A binder for this site on the DUF5085 family protein from Lactococcus faced a mixed chemical problem: aromatic side chains lay among acidic and basic ones, across strands and loops, so covering the nonpolar surface also meant accommodating nearby charges.

Target sequence: MKLEPRQLSLHNVIQFSAELDKSKPWFEQIDEAGEYFKKILMSNGYYTSGPVVFSYNPENVDSSLNIMTTIGNKVEILEDSLEHFGFIENFMVDTDYWYRHFDITEEIPYKAIEEQINSQNKKINAIYHVILKFYGETMLDLYYDVEEI

The starting design was an 80-residue minibinder: NDYDREYEVEAEDDHLIIYFKGEEYNYYSSETEKLKEEFEELMKLSIEELLELRDKYKNEDESKKEYLKLIRLAIIFKSQ

Structure prediction before any mutation:
Amino acid sequence: MKLEPRQLSLHNVIQFSAELDKSKPWFEQIDEAGEYFKKILMSNGYYTSGPVVFSYNPENVDSSLNIMTTIGNKVEILEDSLEHFGFIENFMVDTDYWYRHFDITEEIPYKAIEEQINSQNKKINAIYHVILKFYGETMLDLYYDVEEI
Amino acid sequence: NDYDREYEVEAEDDHLIIYFKGEEYNYYSSETEKLKEEFEELMKLSIEELLELRDKYKNEDESKKEYLKLIRLAIIFKSQ
């Protein structure tokens, strides 16, 4: 499996924790939650500027879901409206382990990627998924945040 | 370099292999030689033509589901 070096760099990130019904297909739940999140932000005077990104590792039983996007109107942000969300001014993942998943209807090879990363004496801390949409089709870019063992 | 954006398709017995920008995508199906030929023809079309084909086949019967999936893949690859 070819994993590539890439950098994910986002500015003015708003994030929230979400719950998944793990007994059901998870991507549709996340995609809907992300779109709803953007609508709530716009209803509260924020303008979303970037993609929906989520962190989740289905191979880790303790993994929680975090959903994030970027806002473009920093001068119009009210601090009280942010107190219920996480805010990250500068978010960056610099990784040697980037993977593009072209067909959202096919299974993502999480186990195979993890085995390759572990074989290089590294441990996965998080998997950041960028949702990319083109003409109504969806693909995902995966950025693996890892640390040396 | 335009050659770095080119693709190659190989048909195996039980899957189609699409190589694009050093990435490998595997599409599991039967009759993979037929699917290879169809995908190569779809990749000759413009985005506008592919969108029209997707709309035409969107609610077609079961026999066209694989062709629709190839159309969607072609849209993704041409959007890169």

All structures and outcomes described here came from computation, and none was measured in the laboratory. Residues belong to the binder unless marked as the target's.

The first mutant, I47A/I76Q, replaced an isoleucine in helix 2 that lay against target Y135 and another in helix 3 that contacted target F102 and E137. Predicted affinity decreased, and the complex could not be modelled reliably. Both substitutions reduced nonpolar surface beside aromatic rings, a plausible cause, but their effects could not be separated.

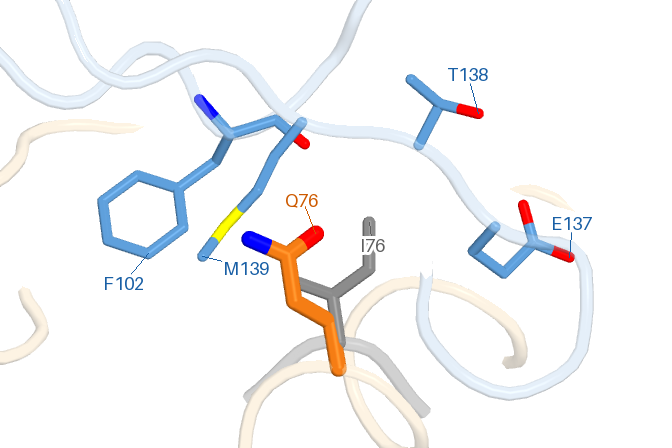
I76Q near target F102, E137 and M139, with the old side chain gray, the new one orange and target residues blue. Each close-up shows one of several predicted models, with close polar atoms joined by dashes; the text goes by what most predictions agree on, which may be fewer bonds.

R54Q/K69G removed two positive charges. R54, in helix 2, had formed a salt bridge with target E137 and a hydrogen bond to the backbone of target Y135; K69, in helix 3, had paired with target E106. The mutant decreased predicted affinity and had no dependable binding mode, possibly because these acids lost their partners.

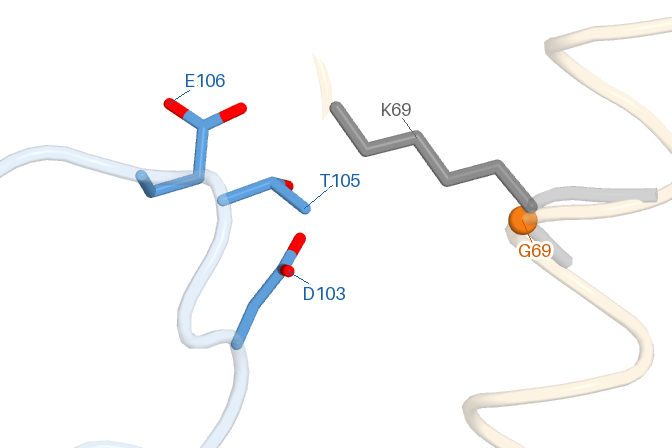
K69G beside target D103, T105 and E106.

R54Y/K69Y put tyrosines in place of the same two salt-bridging residues. Predicted affinity again fell below that of the starting design, and the binder's placement was uncertain. Large side chains with hydroxyl groups apparently did not make up for the charges.

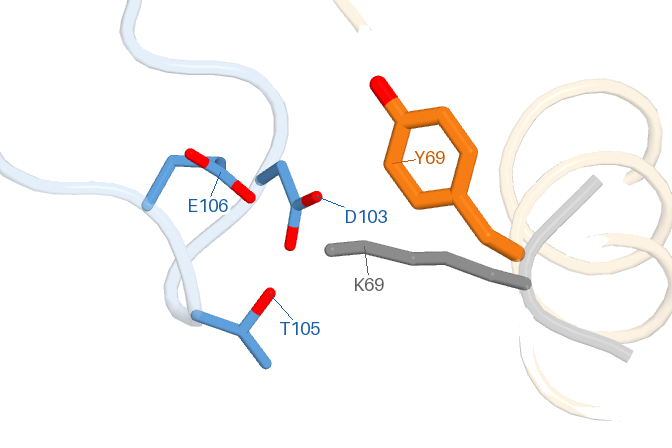
K69Y beside target D103, T105 and E106.

R54Q alone altered the link to target Y135 and E137 while retaining K69. This was sufficient to decrease predicted affinity, with no reliable complex. Glutamine can donate hydrogen bonds but is shorter than arginine and neutral, suggesting a need for reach, charge or both.

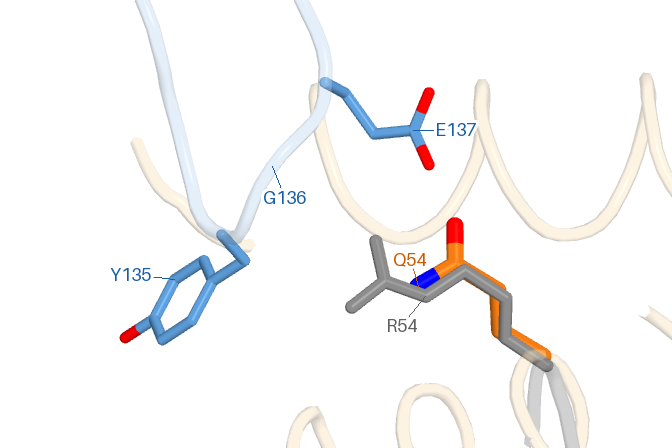
R54Q near target Y135, G136 and E137.

Q80M changed the C-terminal residue, which had hydrogen-bonded to target R100. Predicted affinity increased greatly, and this became the best design so far. M80 rested against target F134, where a flexible nonpolar side chain was probably worth more than an exposed hydrogen bond. Elsewhere, E24 gained a salt bridge with target K2, Y25 gained contact with target W98 and R100, and I76 left target F102.

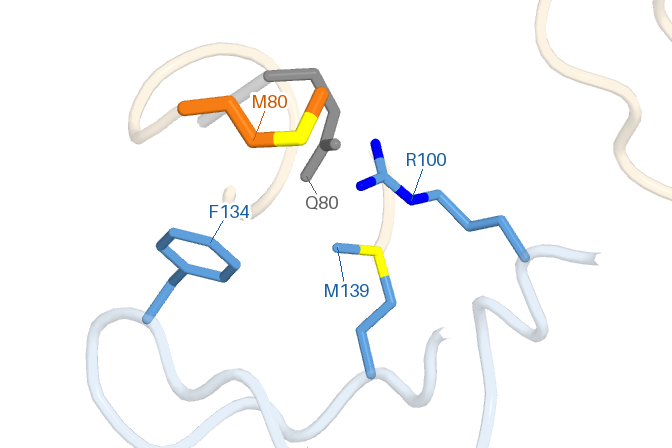
Q80M with target R100, F134 and M139.

On the Q80M background, R54Y replaced the arginine that held target E137 and the backbone of target Y135. A large decrease in predicted affinity followed, and no trustworthy arrangement emerged. As with glutamine, the missing charge was a likely cause.

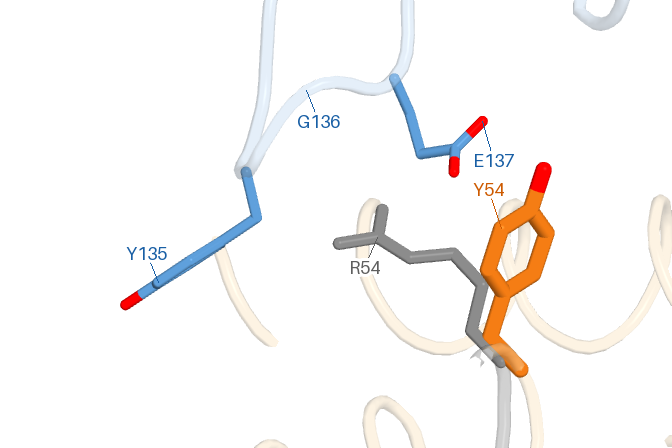
R54Y near target Y135, G136 and E137.

Y25F removed the hydroxyl from a strand 3 tyrosine lying against target W98, R100 and F102. It decreased predicted affinity. F25 contacted target F102 and D103 instead, while R72 lost a salt bridge with target D103 and I76 exchanged target M139 for F102. The hydroxyl may have helped position the ring, although it had no steady hydrogen bond to the target in the parent.

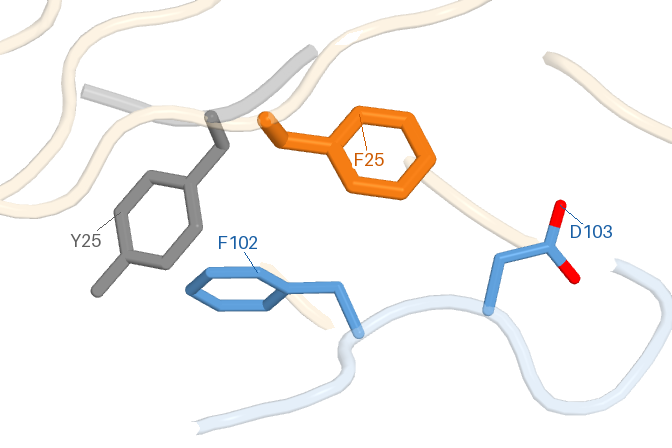
Y25F with target F102 and D103.

Y25F/N26K combined that substitution with one at the neighboring asparagine, which had only grazed target K2, R100 and F102. Predicted affinity decreased here too. F25 retained target R100 and F102 but not W98, and K26 made no lasting contact. The lysine thus did not offset the cost of Y25F.

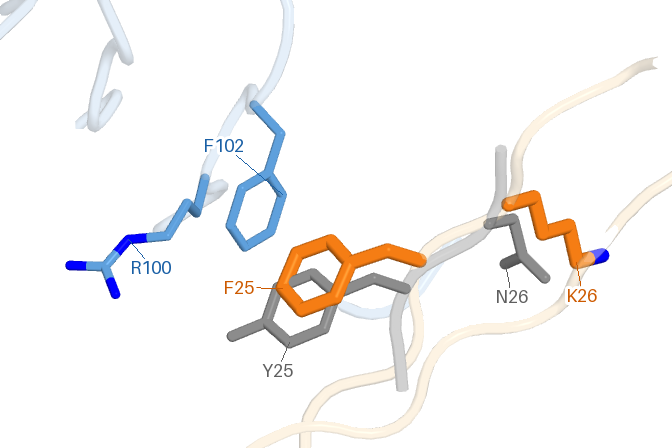
Y25F/N26K with target R100 and F102.

E23D/Y28E altered two strand 3 residues. E23 had paired with target R6, while Y28 had contacted target M1 and Y99 and hydrogen-bonded to the backbone of target K2. Predicted affinity increased, and both substitutions were carried forward. The binder shifted: D23 paired with target R100 and contacted target F102, though it sat near the like charge of target E4, and E28 had no stable partner. Y25 gained a hydrogen bond to target E106 and K69 a salt bridge with target D103, while the contacts of E24 with target K2 and of Y25 with target W98 were lost. The new charge pairs may have outweighed the losses, but neither substitution could be credited alone.

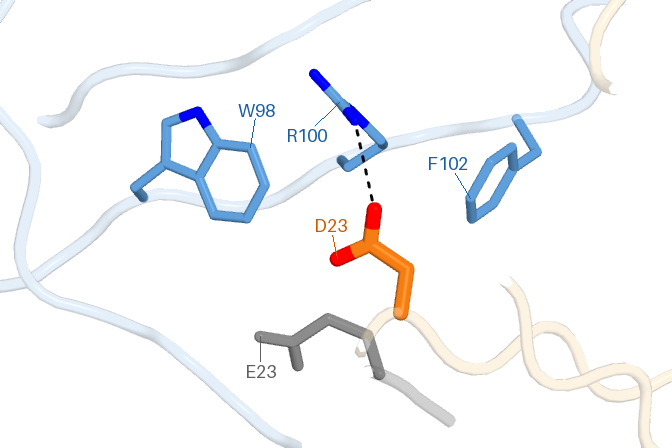
E23D with target W98, R100 and F102.

Y27H/R54F changed a strand 3 tyrosine in marginal contact with target E106, together with the arginine bound to target Y135 and E137. Relative to the best design so far, predicted affinity decreased sharply, and the docking was unreliable. Phenylalanine can supply neither of arginine's polar interactions, which may have been explanation enough.

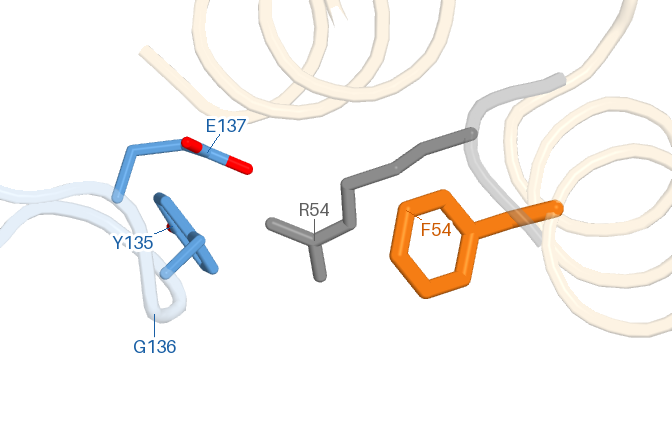
R54F near target Y135, G136 and E137.

I76V trimmed one carbon from the helix 3 residue then seated against target F134 and E137. The decrease in predicted affinity was large. The binder adopted a different orientation, with V76 making no consistent target contact. Isoleucine's extra length may have been needed to fill this part of the interface.

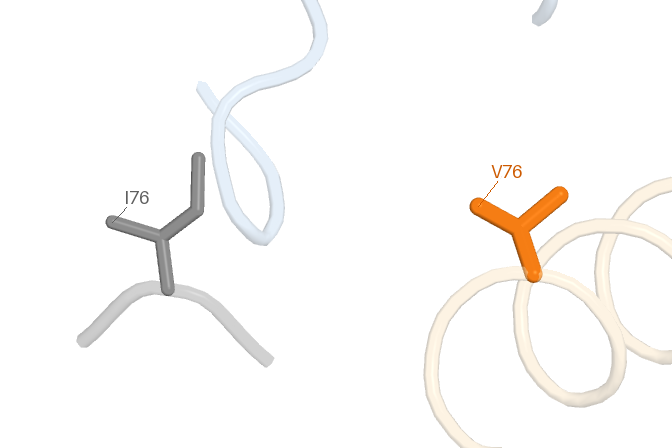
I76V, with no target residue close enough to be drawn.

Y25N/K69Y replaced the tyrosine that contacted target F102 and hydrogen-bonded to target E106, and the lysine that bridged target D103 and E106. Predicted affinity dropped steeply. In a different binding mode, N25 made a backbone-to-backbone hydrogen bond with target S49, while Y69 lay against target F102 and D103 and hydrogen-bonded to the former's backbone. Losing both partners of target E106 may have undermined the earlier arrangement.

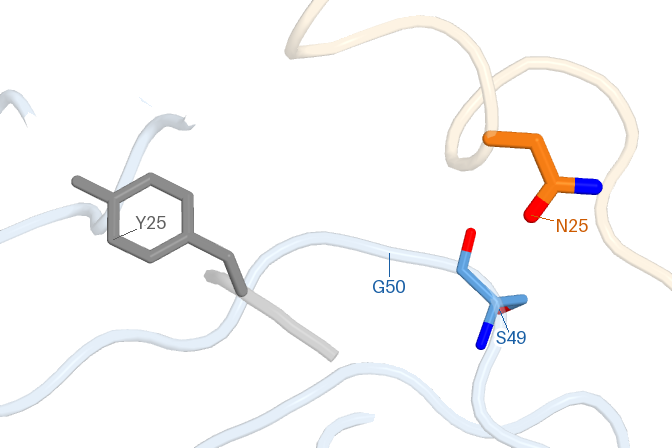
Y25N with target S49 and G50.

R54F was then examined alone, at the position bonded to target Y135 and E137. It greatly decreased predicted affinity and left the complex poorly defined. Y27H was therefore not needed for a large loss, and each neutral replacement tried had pointed to the value of arginine's charge and hydrogen bonding.

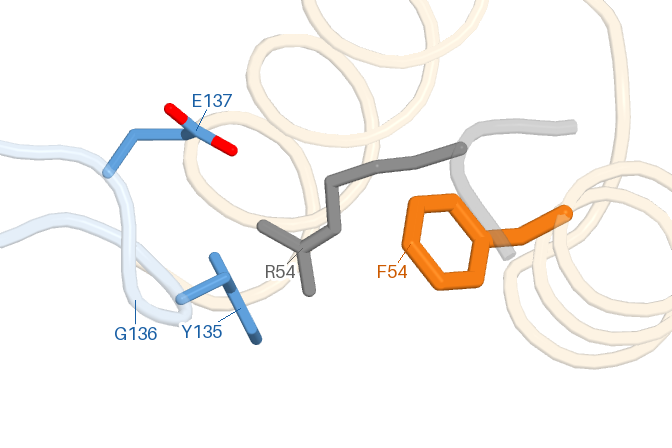
R54F on its own, near target Y135, G136 and E137.

Y25F/K69I removed the hydroxyl bonded to target E106 and the charge paired with target D103 and E106. The result was a large decrease in predicted affinity. F25 stayed against target F102, which I69 only brushed. D23 and E24 gained salt bridges with target R6 and K2, respectively, and L73 reached target F102, but these apparently did not compensate for leaving the acidic loop without its partners.

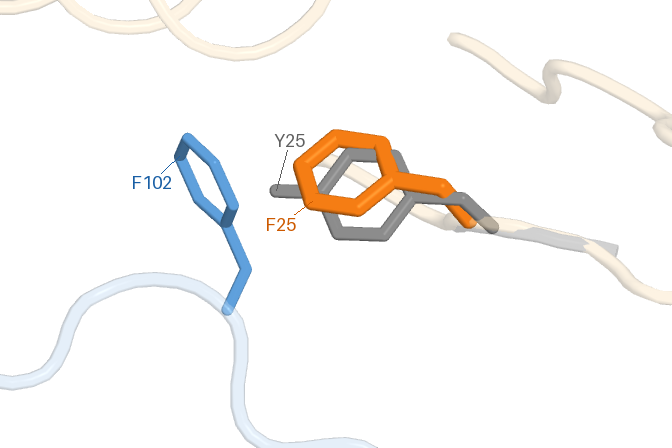
Y25F with target F102.

L73T/I76H changed two helix 3 residues, one at the edge of target F102 and the other against target F134 and E137. Predicted affinity decreased markedly, and the binder could not be placed with confidence. The contribution of L73T was unresolved, but histidine, like glutamine and valine, may have fitted poorly in the space isoleucine filled.

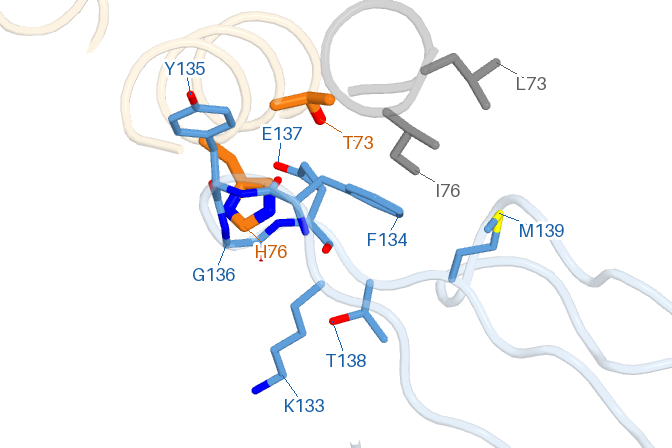
L73T/I76H near target F134, Y135, E137 and M139.

N26I/S79A replaced a strand 3 asparagine with no persistent target contact and a helix 3 serine lying against target F134 and Y135. Predicted affinity increased, and both substitutions were kept. A79 retained the aromatic contacts, and I26 lightly touched target F102. D23 and E24 gained salt bridges with target R6 and K2, respectively; D23 left target F102, and Y25 moved its hydrogen bond from target E106 to R100. Alanine suits helices and nonpolar neighbors, and isoleucine suits strands, so either substitution could have contributed.

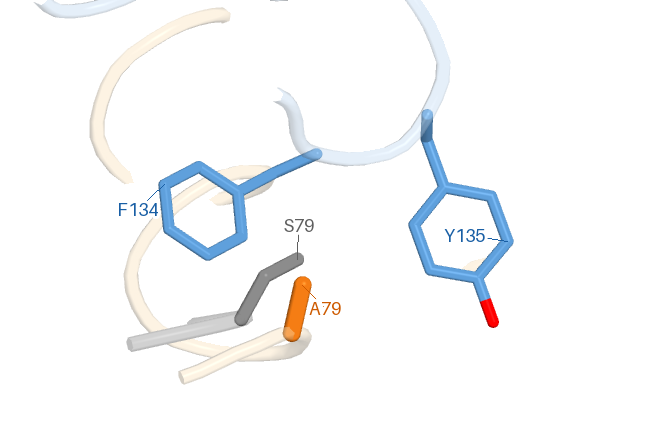
S79A with target F134 and Y135.

The best design overall carried E23D/N26I/Y28E/S79A/Q80M. It had a confidently modelled interface and far higher predicted affinity than the starting design.

Its sequence was: NDYDREYEVEAEDDHLIIYFKGDEYIYESSETEKLKEEFEELMKLSIEELLELRDKYKNEDESKKEYLKLIRLAIIFKAM

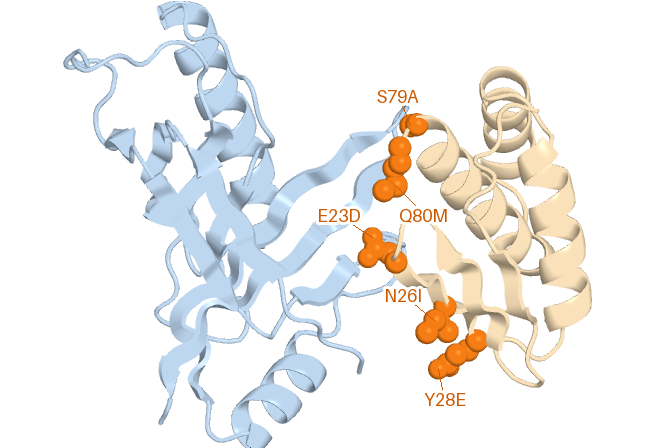
The whole final complex, with the target pale blue, the binder pale orange and side chains that differ from the start as orange spheres.

The predictions favored a nonpolar surface against target F134 and Y135, supplied by I47, L51, I75, I76, A79 and M80. Single substitutions supported methionine over glutamine at 80 and isoleucine over valine at 76. Around this surface, they favored complementary charges: R54 and R72 at target E137, K69 at target D103 and E106, and D23 and E24 facing target R6, R100 and K2. Of these, R54 had the strongest support, since K69 and position 23 were changed only in combination, and R72 and E24 never. Tyrosine was preferred at 25, beside target R100 and F102. The changes to avoid were neutralizing R54, shortening I76 and removing the Y25 hydroxyl and, with less certainty, making position 76 polar or giving up the charge of K69.